Target: a cupin domain-containing protein from Sciscionella.

Target sequence: MAERQGSIITEIGSWPLDGLPGKEIRLLTVEYPAGVHTPPHRHPGWQLIYVLEGRVTSRMEGEPVQRYEAGQHWFEPREHLHLDAGNDTAERAKILVAYVTEPGQPILVPEV

Starting nanobody, numbered sequentially along the chain: QVQLVESGGGVVQTGDSLMLSCTVSGHVSKAYSVGWFRQTPRKQREFVAAINDELGITIYGNSVKGRFTVSRDNAKNMVYLRMNSLKPEDTAVYFCAVFRGLSFGSTGLDNVLYWGQGTQVTVSS

Computed backbone of the complex, before any changes:
């Protein structure tokens, strides 16, 4: 990997899901500086994503590249291979993410 | 065997900056995250910040965003936590940790593989 400024995640909060033992919801933001992409990875939990600023690209295994603008959203199922997530524009991009996971699970696991 | 040794703790005043260092001895895969947790006398362990080089991601807890910066120097086997605009609420024992994947929050502790011994940071009013 070359020297780079990568994506920046900020945790906003997490809460147990009342009535669903063993599940929690986590809220976070991801900022993608211009041209920054996350390498292939999986999410143990499912997530709902809303674009706050700019444009992001997303490619899930077996699907074409998708592009989402500010104000748009999408859903990602558990454990699906995320081949690419990032920002191919010259401007900063930012997303809001709601994760539903089991406590103690990582939010991202690199694909080897 | 991986060993983590923190340094740089101390007593500072509100508004000061401080940099903590963590020396990482032994082999740690780039697929693992290295980061910082903190613990107050109330026995809450709180995620602070972490870096994962394989993913190219830094992650911050809400209470420290914009004030703290995590970084890594792999040539020196060092992980740093630069803490700016310190507040009395930042008073805690700070622990370096190596953990699987990218996780955060109090429940992310189950993924920790190695802990450091901790270093005290005290922020005076």
């Amino acid at each position: 990997m070359a020297e780079r400024q990568g994506s920046i995640i900020t945790e906003i909060g997490s809460w147990p899901l009342d009535g669903l033992p063993g599940k929690e919801i986590r809220l976070l933001t991801v900022e993608y500086p211009a041209g920054v992409h996350t390498p292939p990875h999986r999410h143990p939990g499912w997530q709902l994503i809303y674009v706050l600023e700019g444009r992001v690209t997303s490619r899930m295994e077996g699907e074409p590249v998708q592009r989402y603008e500010a104000g748009q959203h999408w859903f990602e199922p558990r454990e699906h291979l995320h081949l690419d997530a990032g920002n191919d524009t010259a401007e900063r991009a930012k997303i809001l993410v709601a994760y539903v996971t089991e406590p103690g699970q990582p939010i991202l696991v690199p694909e080897v | 065997q991986v060993q983590l040794v923190e340094s740089g703790g101390g007593v500072v005043q509100t508004g000061d900056s401080l940099m903590l260092s963590c020396t990482v001895s032994g082999h740690v895969s780039k697929a693992y995250s290295v980061g910082w947790f903190r613990q107050t006398p109330r026995k809450q362990r709180e995620f602070v910040a972490a870096i994962n080089d394989e993913l190219g991601i830094t992650i911050y807890g809400n209470s420290v965003k914009g004030r703290f910066t995590v970084s890594r120097d792999n040539a020196k086997n060092m992980v740093y936590l630069r803490m700016n605009s310190l507040k009395p609420e930042d008073t805690a024992v700070y622990f370096c940790a190596v953990f699987r994947g990218l996780s955060f929050g109090s429940t992310g502790l189950d993924n920790v593989l190695y802990w450091g011994q901790g270093t005290q940071v005290t922020v005076s009013s």

All structures here are predicted, and each effect on binding reflects a model's judgment of the interface, not a measurement.

## Candidate 1

Q: The binder's D110, in CDR3, rests against target G104. What does D110E do?

A: Predicted binding is essentially unchanged, so the starting design remains the parent. The longer glutamate keeps the contact and adds a hydrogen bond to that glycine's backbone, with no evident benefit.

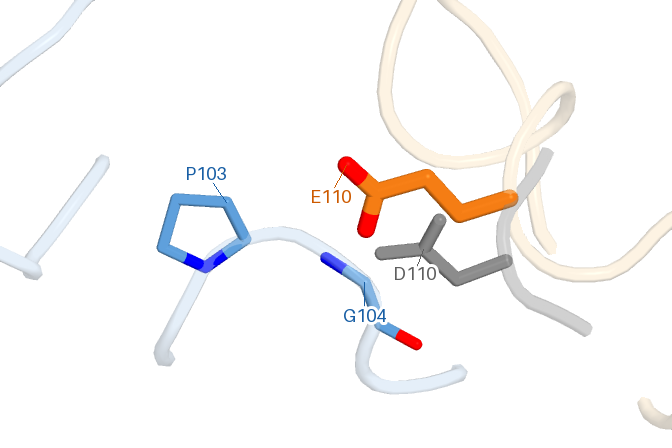
D110E near target P103 and G104, with the old side chain gray, the new one orange and target residues blue. Throughout, dashed lines are the polar contacts of just the one model drawn; the text follows the consensus of the predictions, so the two can differ.

## Candidate 2

Q: Binder G56, in CDR2, pairs backbones with target S7. In CDR3, F104 lies against target E11, R26, L28 and I107, and G105 grazes E11. How does G56R/F104L/G105F fare?

A: It is about level with the parent in silico and is not kept. R56 retains the pairing but nears the like-charged target R4. L104 touches only target I107, while F105 covers E11, R26 and I107, so the new ring may compensate for the old one.

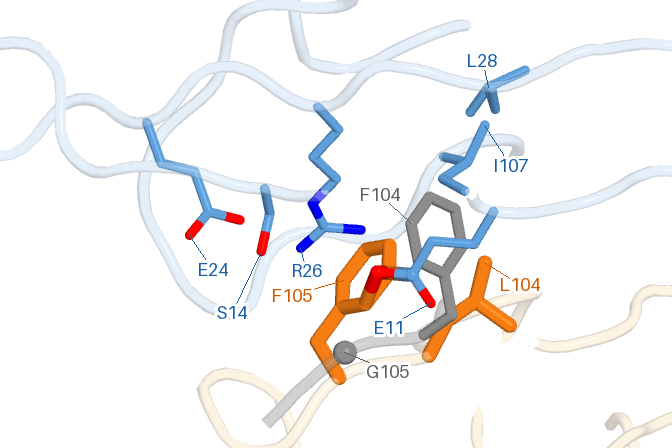
F104L and G105F beside target E11, R26, L28 and I107.

## Candidate 3

Q: Binder E54 contacts target P110, I59 contacts I9, and G101 brushes P106 and L108. What follows from E54M/I59P/G101V?

A: The candidate is far inferior by the score and is dropped. The nanobody docks differently, with M54 on target W46 and F75, V101 on Y68, and P59 without a lasting contact. Proline may disrupt the backbone pairing of neighboring binder T58 and Y60 with the target strand, though no mutation is isolated.

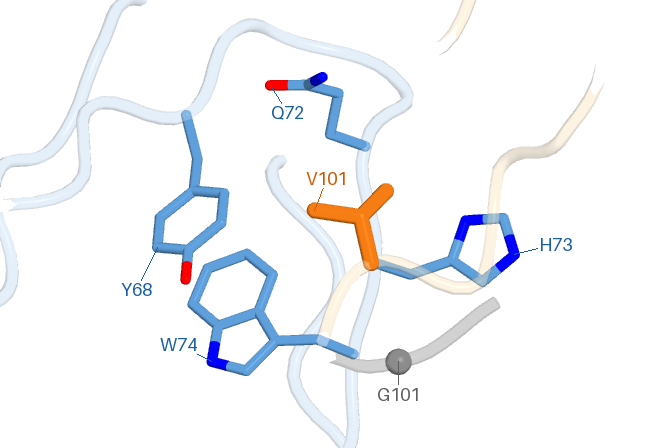
G101V near target Y68, Q72, H73 and W74, with the old binder overlaid on the new pose.

## Candidate 4

Q: Binder I57 sits on target I9, and F104 on E11, R26, L28 and I107. What is the effect of I57V/F104D?

A: Predicted binding is reduced, and the parent stays. V57 still reaches target I9. D104 forms a salt bridge with target R26 but crowds the negative E11. Binder T107 also loses its hydrogen bond to R26, and L102 its packing on target I107. Repulsion and these losses may outweigh the salt bridge.

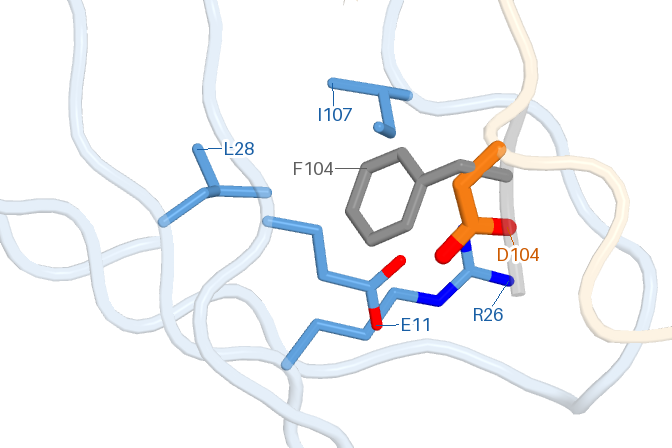
F104D among target E11, R26, L28 and I107.

## Candidate 5

Q: Binder G56 pairs with target S7, I57 contacts I9, and D110 contacts G104. How does G56D/I57R/D110E compare?

A: It is much less likely to bind, by the model, and is discarded. No reliable pose emerges. D110E alone is tolerated, which points to the CDR2 mutations, perhaps the charged arginine placed against the target's nonpolar I9.

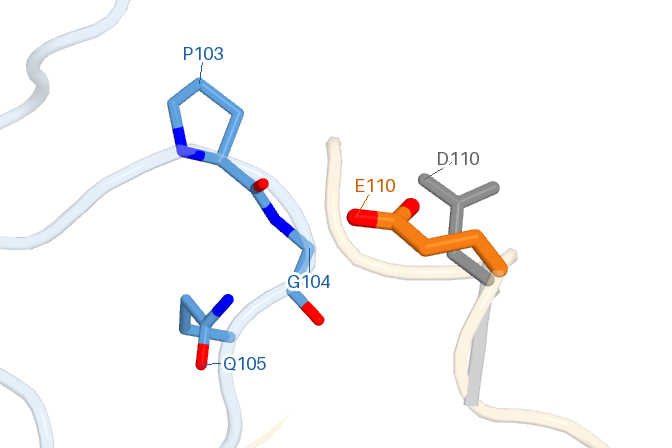
D110E near target P103, G104 and Q105, with the variant overlaid on the parent's pose.

## Candidate 6

Q: Binder T107 hydrogen-bonds to target E24 and R26 and leans on P103 and G104. What does T107S do?

A: It outperforms the parent in silico and takes its place. Serine keeps the bond to target R26 and the contact with G104, but not those with E24 and P103. The contacts do not explain the gain; possibly the hydroxyl settles more easily without threonine's methyl group.

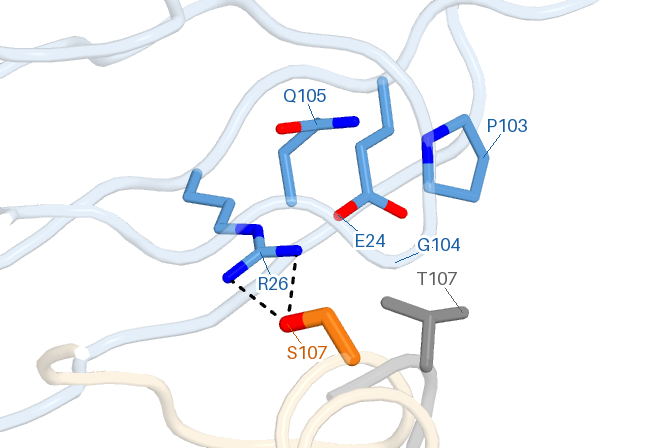
T107S beside target E24, R26, P103 and G104.

## Candidate 7

Q: Binder S103 touches target P106, and N111 hydrogen-bonds to the backbone of target G104. What comes of S103Y/N111V?

A: The pair is predicted to be tolerated, with no real gain, and is not kept. Y103 only skims target R26, Q105 and P106, while V111 trades the hydrogen bond for packing on G104. That bond seems dispensable.

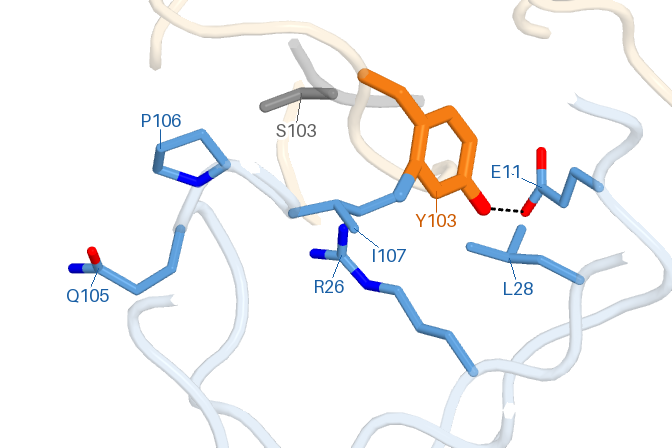
S103Y near target R26, Q105 and P106.

## Candidate 8

Q: Binder N52 grazes target P110, I57 lies on I9, and R100 grazes P106. How does N52D/I57L/R100I fare?

A: It underperforms in silico, leaving the parent in place. L57 still meets target I9, but D52 and I100 make no persistent contact. Binder S106 gains a hydrogen bond to target S14, while L102 loses its backbone bonds to I107 and L108, and F104 leaves R26. An indirect shift in CDR3 may explain the decline.

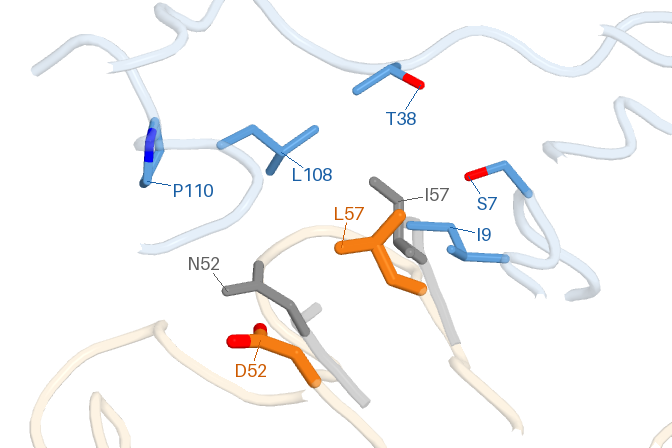
I57L and N52D near target S7, I9, L108 and P110.

## Candidate 9

Q: Binder L102 pairs backbones with target I107 and L108 and packs against L108. F104 covers target E11, R26, L28 and I107, and N111 bonds to G104. What about L102M/F104L/N111M?

A: This candidate is inferior by the score and is set aside. M102 keeps the pairing but loses the packing, L104 misses target L28, and M111 moves to P106. Binder I57 picks up target L108. A poorer fit at 102 could contribute, but the three effects cannot be separated.

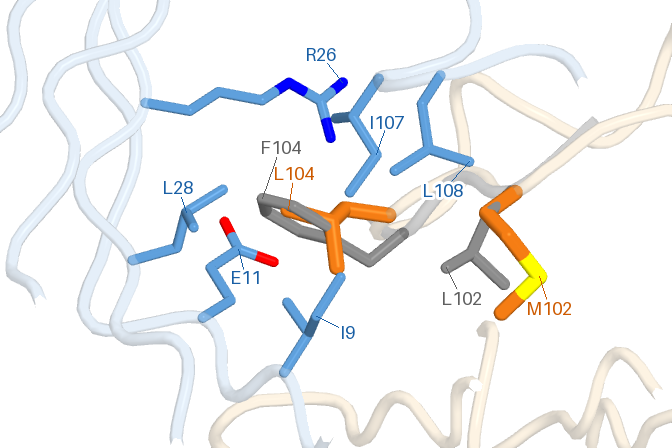
F104L and L102M near target E11, R26, L28, I107 and L108.

## Candidate 10

Q: Again, binder F104 covers target E11, R26, L28 and I107, and N111 bonds to the backbone of target G104. What does F104S/N111L do?

A: Predicted binding is greatly improved, and this becomes the parent. S104 hydrogen-bonds to target E11 and, through its backbone, to R26, which also gains a bond from binder S103. L111 packs against target G104 and P106. A small, neutral hydroxyl plausibly suits the charged E11/R26 pair better than a ring or an acid, while leucine suits the proline, though neither mutation is tested alone.

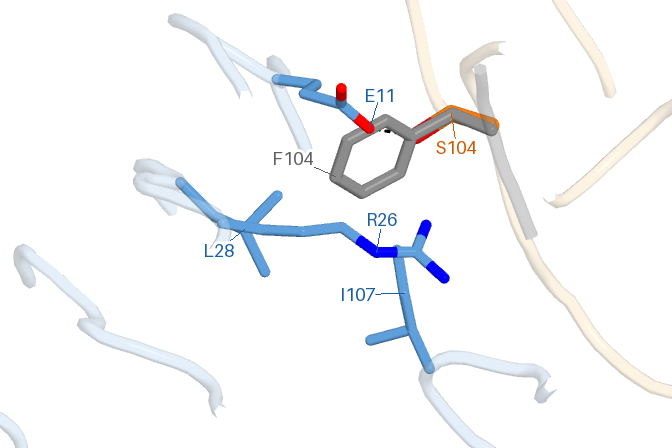
F104S among target E11, R26, L28 and I107.

## Candidate 11

Q: Binder G101 brushes target P106 and L108, and L102 pairs with I107 and L108. Binder S107 now hydrogen-bonds to target E24, R26 and the G104 backbone. What follows from G101R/L102F/S107Y?

A: The combination is predicted to be severely damaging and is dropped. The model finds no dependable placement. Three enlarged side chains may overcrowd CDR3, and tyrosine is unlikely to reproduce serine's close hydrogen bonds.

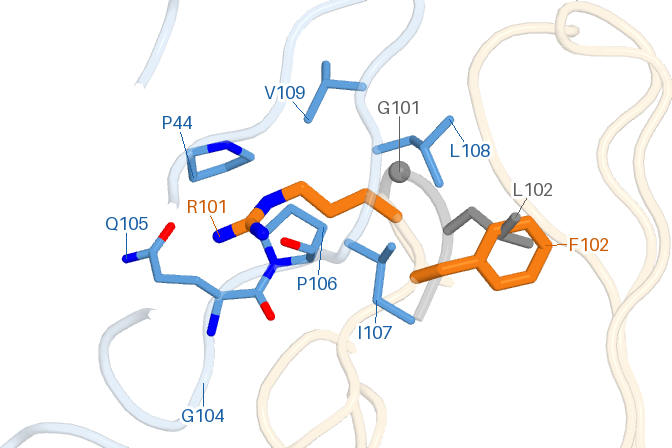
G101R and L102F near target P106, I107 and L108, with the variant overlaid on the parent's pose.

## Candidate 12

Q: Binder I59 contacts target I9, L102 pairs with I107 and L108, and S107 bonds to E24, R26 and G104. How does I59M/L102I/S107G compare?

A: It is less likely to bind, by the model, so the parent stands. M59 reaches target I9 and I107, and I102 keeps the pairing and packs on L108. Binder I57 and G105 gain contacts with target L108 and E11, respectively, while A31 leaves P110. G107 makes none of serine's hydrogen bonds, a plausible source of the loss.

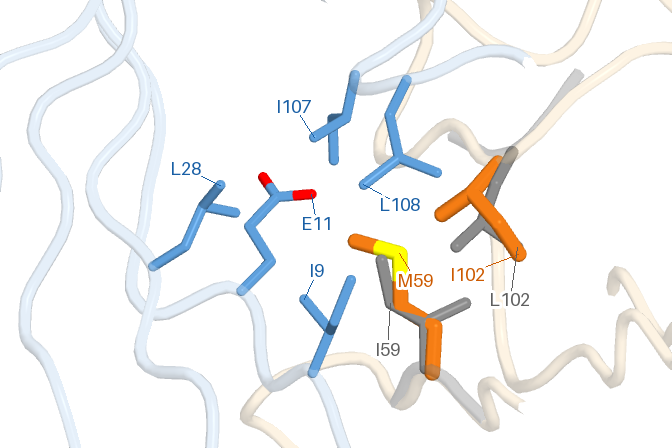
L102I and I59M near target I9, I107 and L108.

## Candidate 13

Q: Binder G105 lightly touches target E11. What is the effect of G105D?

A: Predicted binding is reduced, and the mutation is not kept. Aspartate puts a negative charge beside target E11, and repulsion probably unsettles the loop. Binder S103 loses its bond to target R26, S107 its bond to E24, and A31 its contact with P110, although I57 and L102 gain packing on L108.

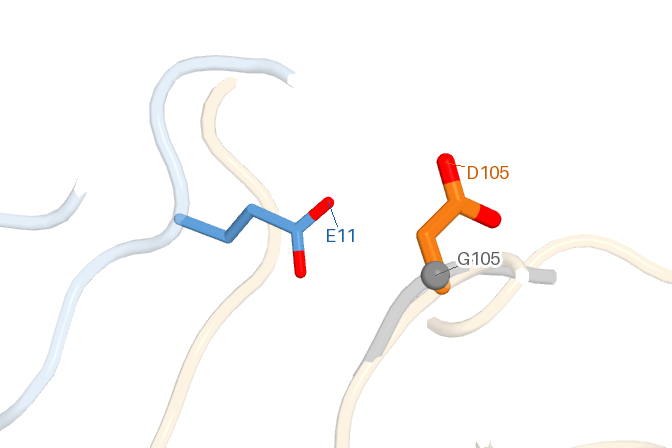
G105D beside target E11.

## Candidate 14

Q: Binder I59 rests on target I9, and G105 grazes E11. What comes of I59N/G105Y?

A: It underperforms badly in silico and is discarded, with no trustworthy pose to inspect. Asparagine is a poor partner for the target's nonpolar I9. Tyrosine may also interfere, although a ring at 105 is tolerated in candidate 2, in a different loop sequence.

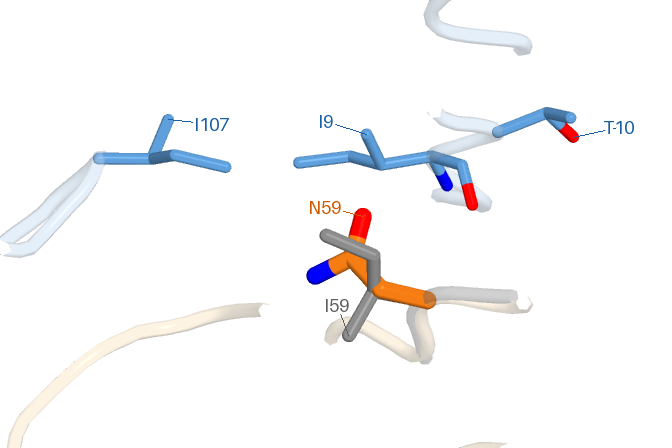
I59N near target I9, T10 and I107, with the variant overlaid on the parent's pose.

## Candidate 15

Q: Binder L102 forms backbone hydrogen bonds with target I107 and L108. What does L102E do?

A: By the score it is far inferior, and the parent stays. E102 still touches both residues, but the backbone bonds disappear, as does binder A31's contact with target P110. A charge on this hydrophobic stretch probably pulls the loop out of alignment.

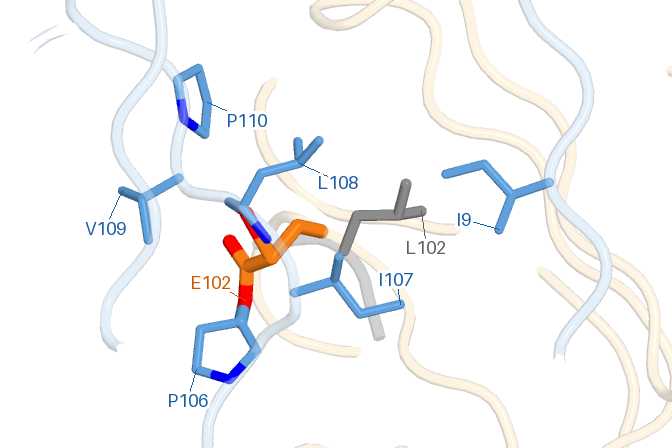
L102E beside target I107, L108 and V109.

## Candidate 16

Q: Binder G56 pairs with target S7, G101 brushes P106 and L108, and D110 contacts G104. How does G56D/G101Y/D110E fare?

A: The set is predicted to be advantageous and becomes the parent. D56 keeps the pairing and adds contact with target G6, and E110 stays on G104. Y101 lies across target P106, V109 and P110, and binder L102 packs on L108. Rings stack well on prolines, so tyrosine is a plausible contributor, though it is not isolated. G56D and D110E also appear in candidate 5, which strengthens the suspicion of I57R there.

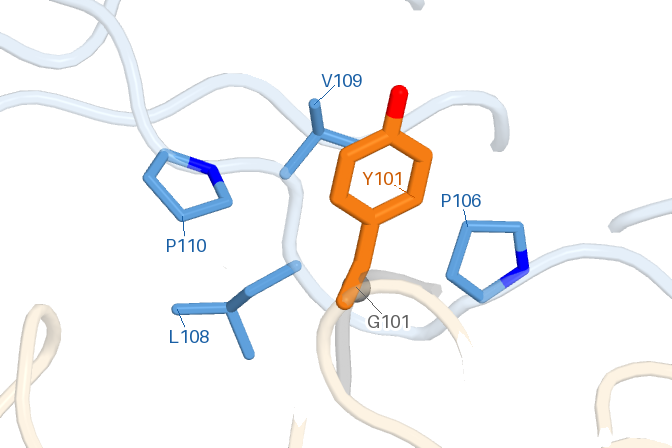
G101Y against target P106, L108, V109 and P110.

## What the target wants

Candidate 16 is the best design overall. It carries G56D/G101Y/F104S/T107S/D110E/N111L and far outperforms the starting nanobody in silico, with a confidently predicted interface.

Final sequence: QVQLVESGGGVVQTGDSLMLSCTVSGHVSKAYSVGWFRQTPRKQREFVAAINDELDITIYGNSVKGRFTVSRDNAKNMVYLRMNSLKPEDTAVYFCAVFRYLSSGSSGLELVLYWGQGTQVTVSS

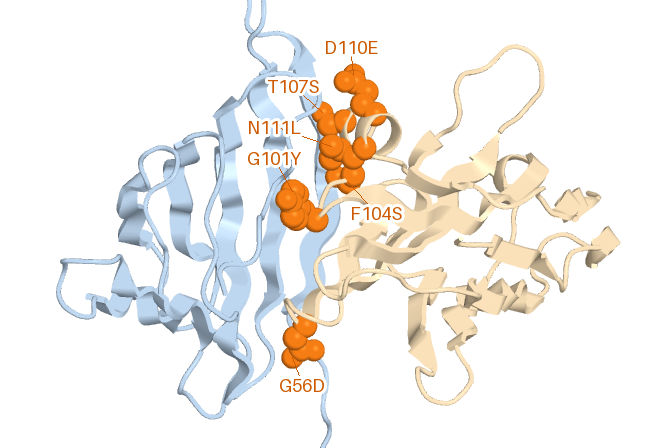
The final complex, with the target pale blue, the binder pale orange and side chains that differ from the start as orange spheres.

The predictions favor preserving backbone pairing in two places: binder 56, 58, 60 and 62 along target S7 to E11, and binder L102 along target I107 and L108. They favor isoleucines at binder 57 and 59, against target I9, and leucine at 102. Every candidate altering these three residues does worse, though only L102E is tested alone.

Around the target's charged E11, E24 and R26, the model prefers small, neutral hydrogen bonders, namely serines at binder 103, 104 and 107. Against target P106, V109 and P110, it favors an aromatic at binder 101, with leucine at 111 also covering P106; both arrive alongside other mutations. Binder 56 and 110 appear more permissive.

The predictions argue against acids at binder 104 or 105, near target E11, and against charge at 102. Less certainly, they also disfavor polar residues or proline facing target I9, and losing the small hydroxyl side chain at binder 107.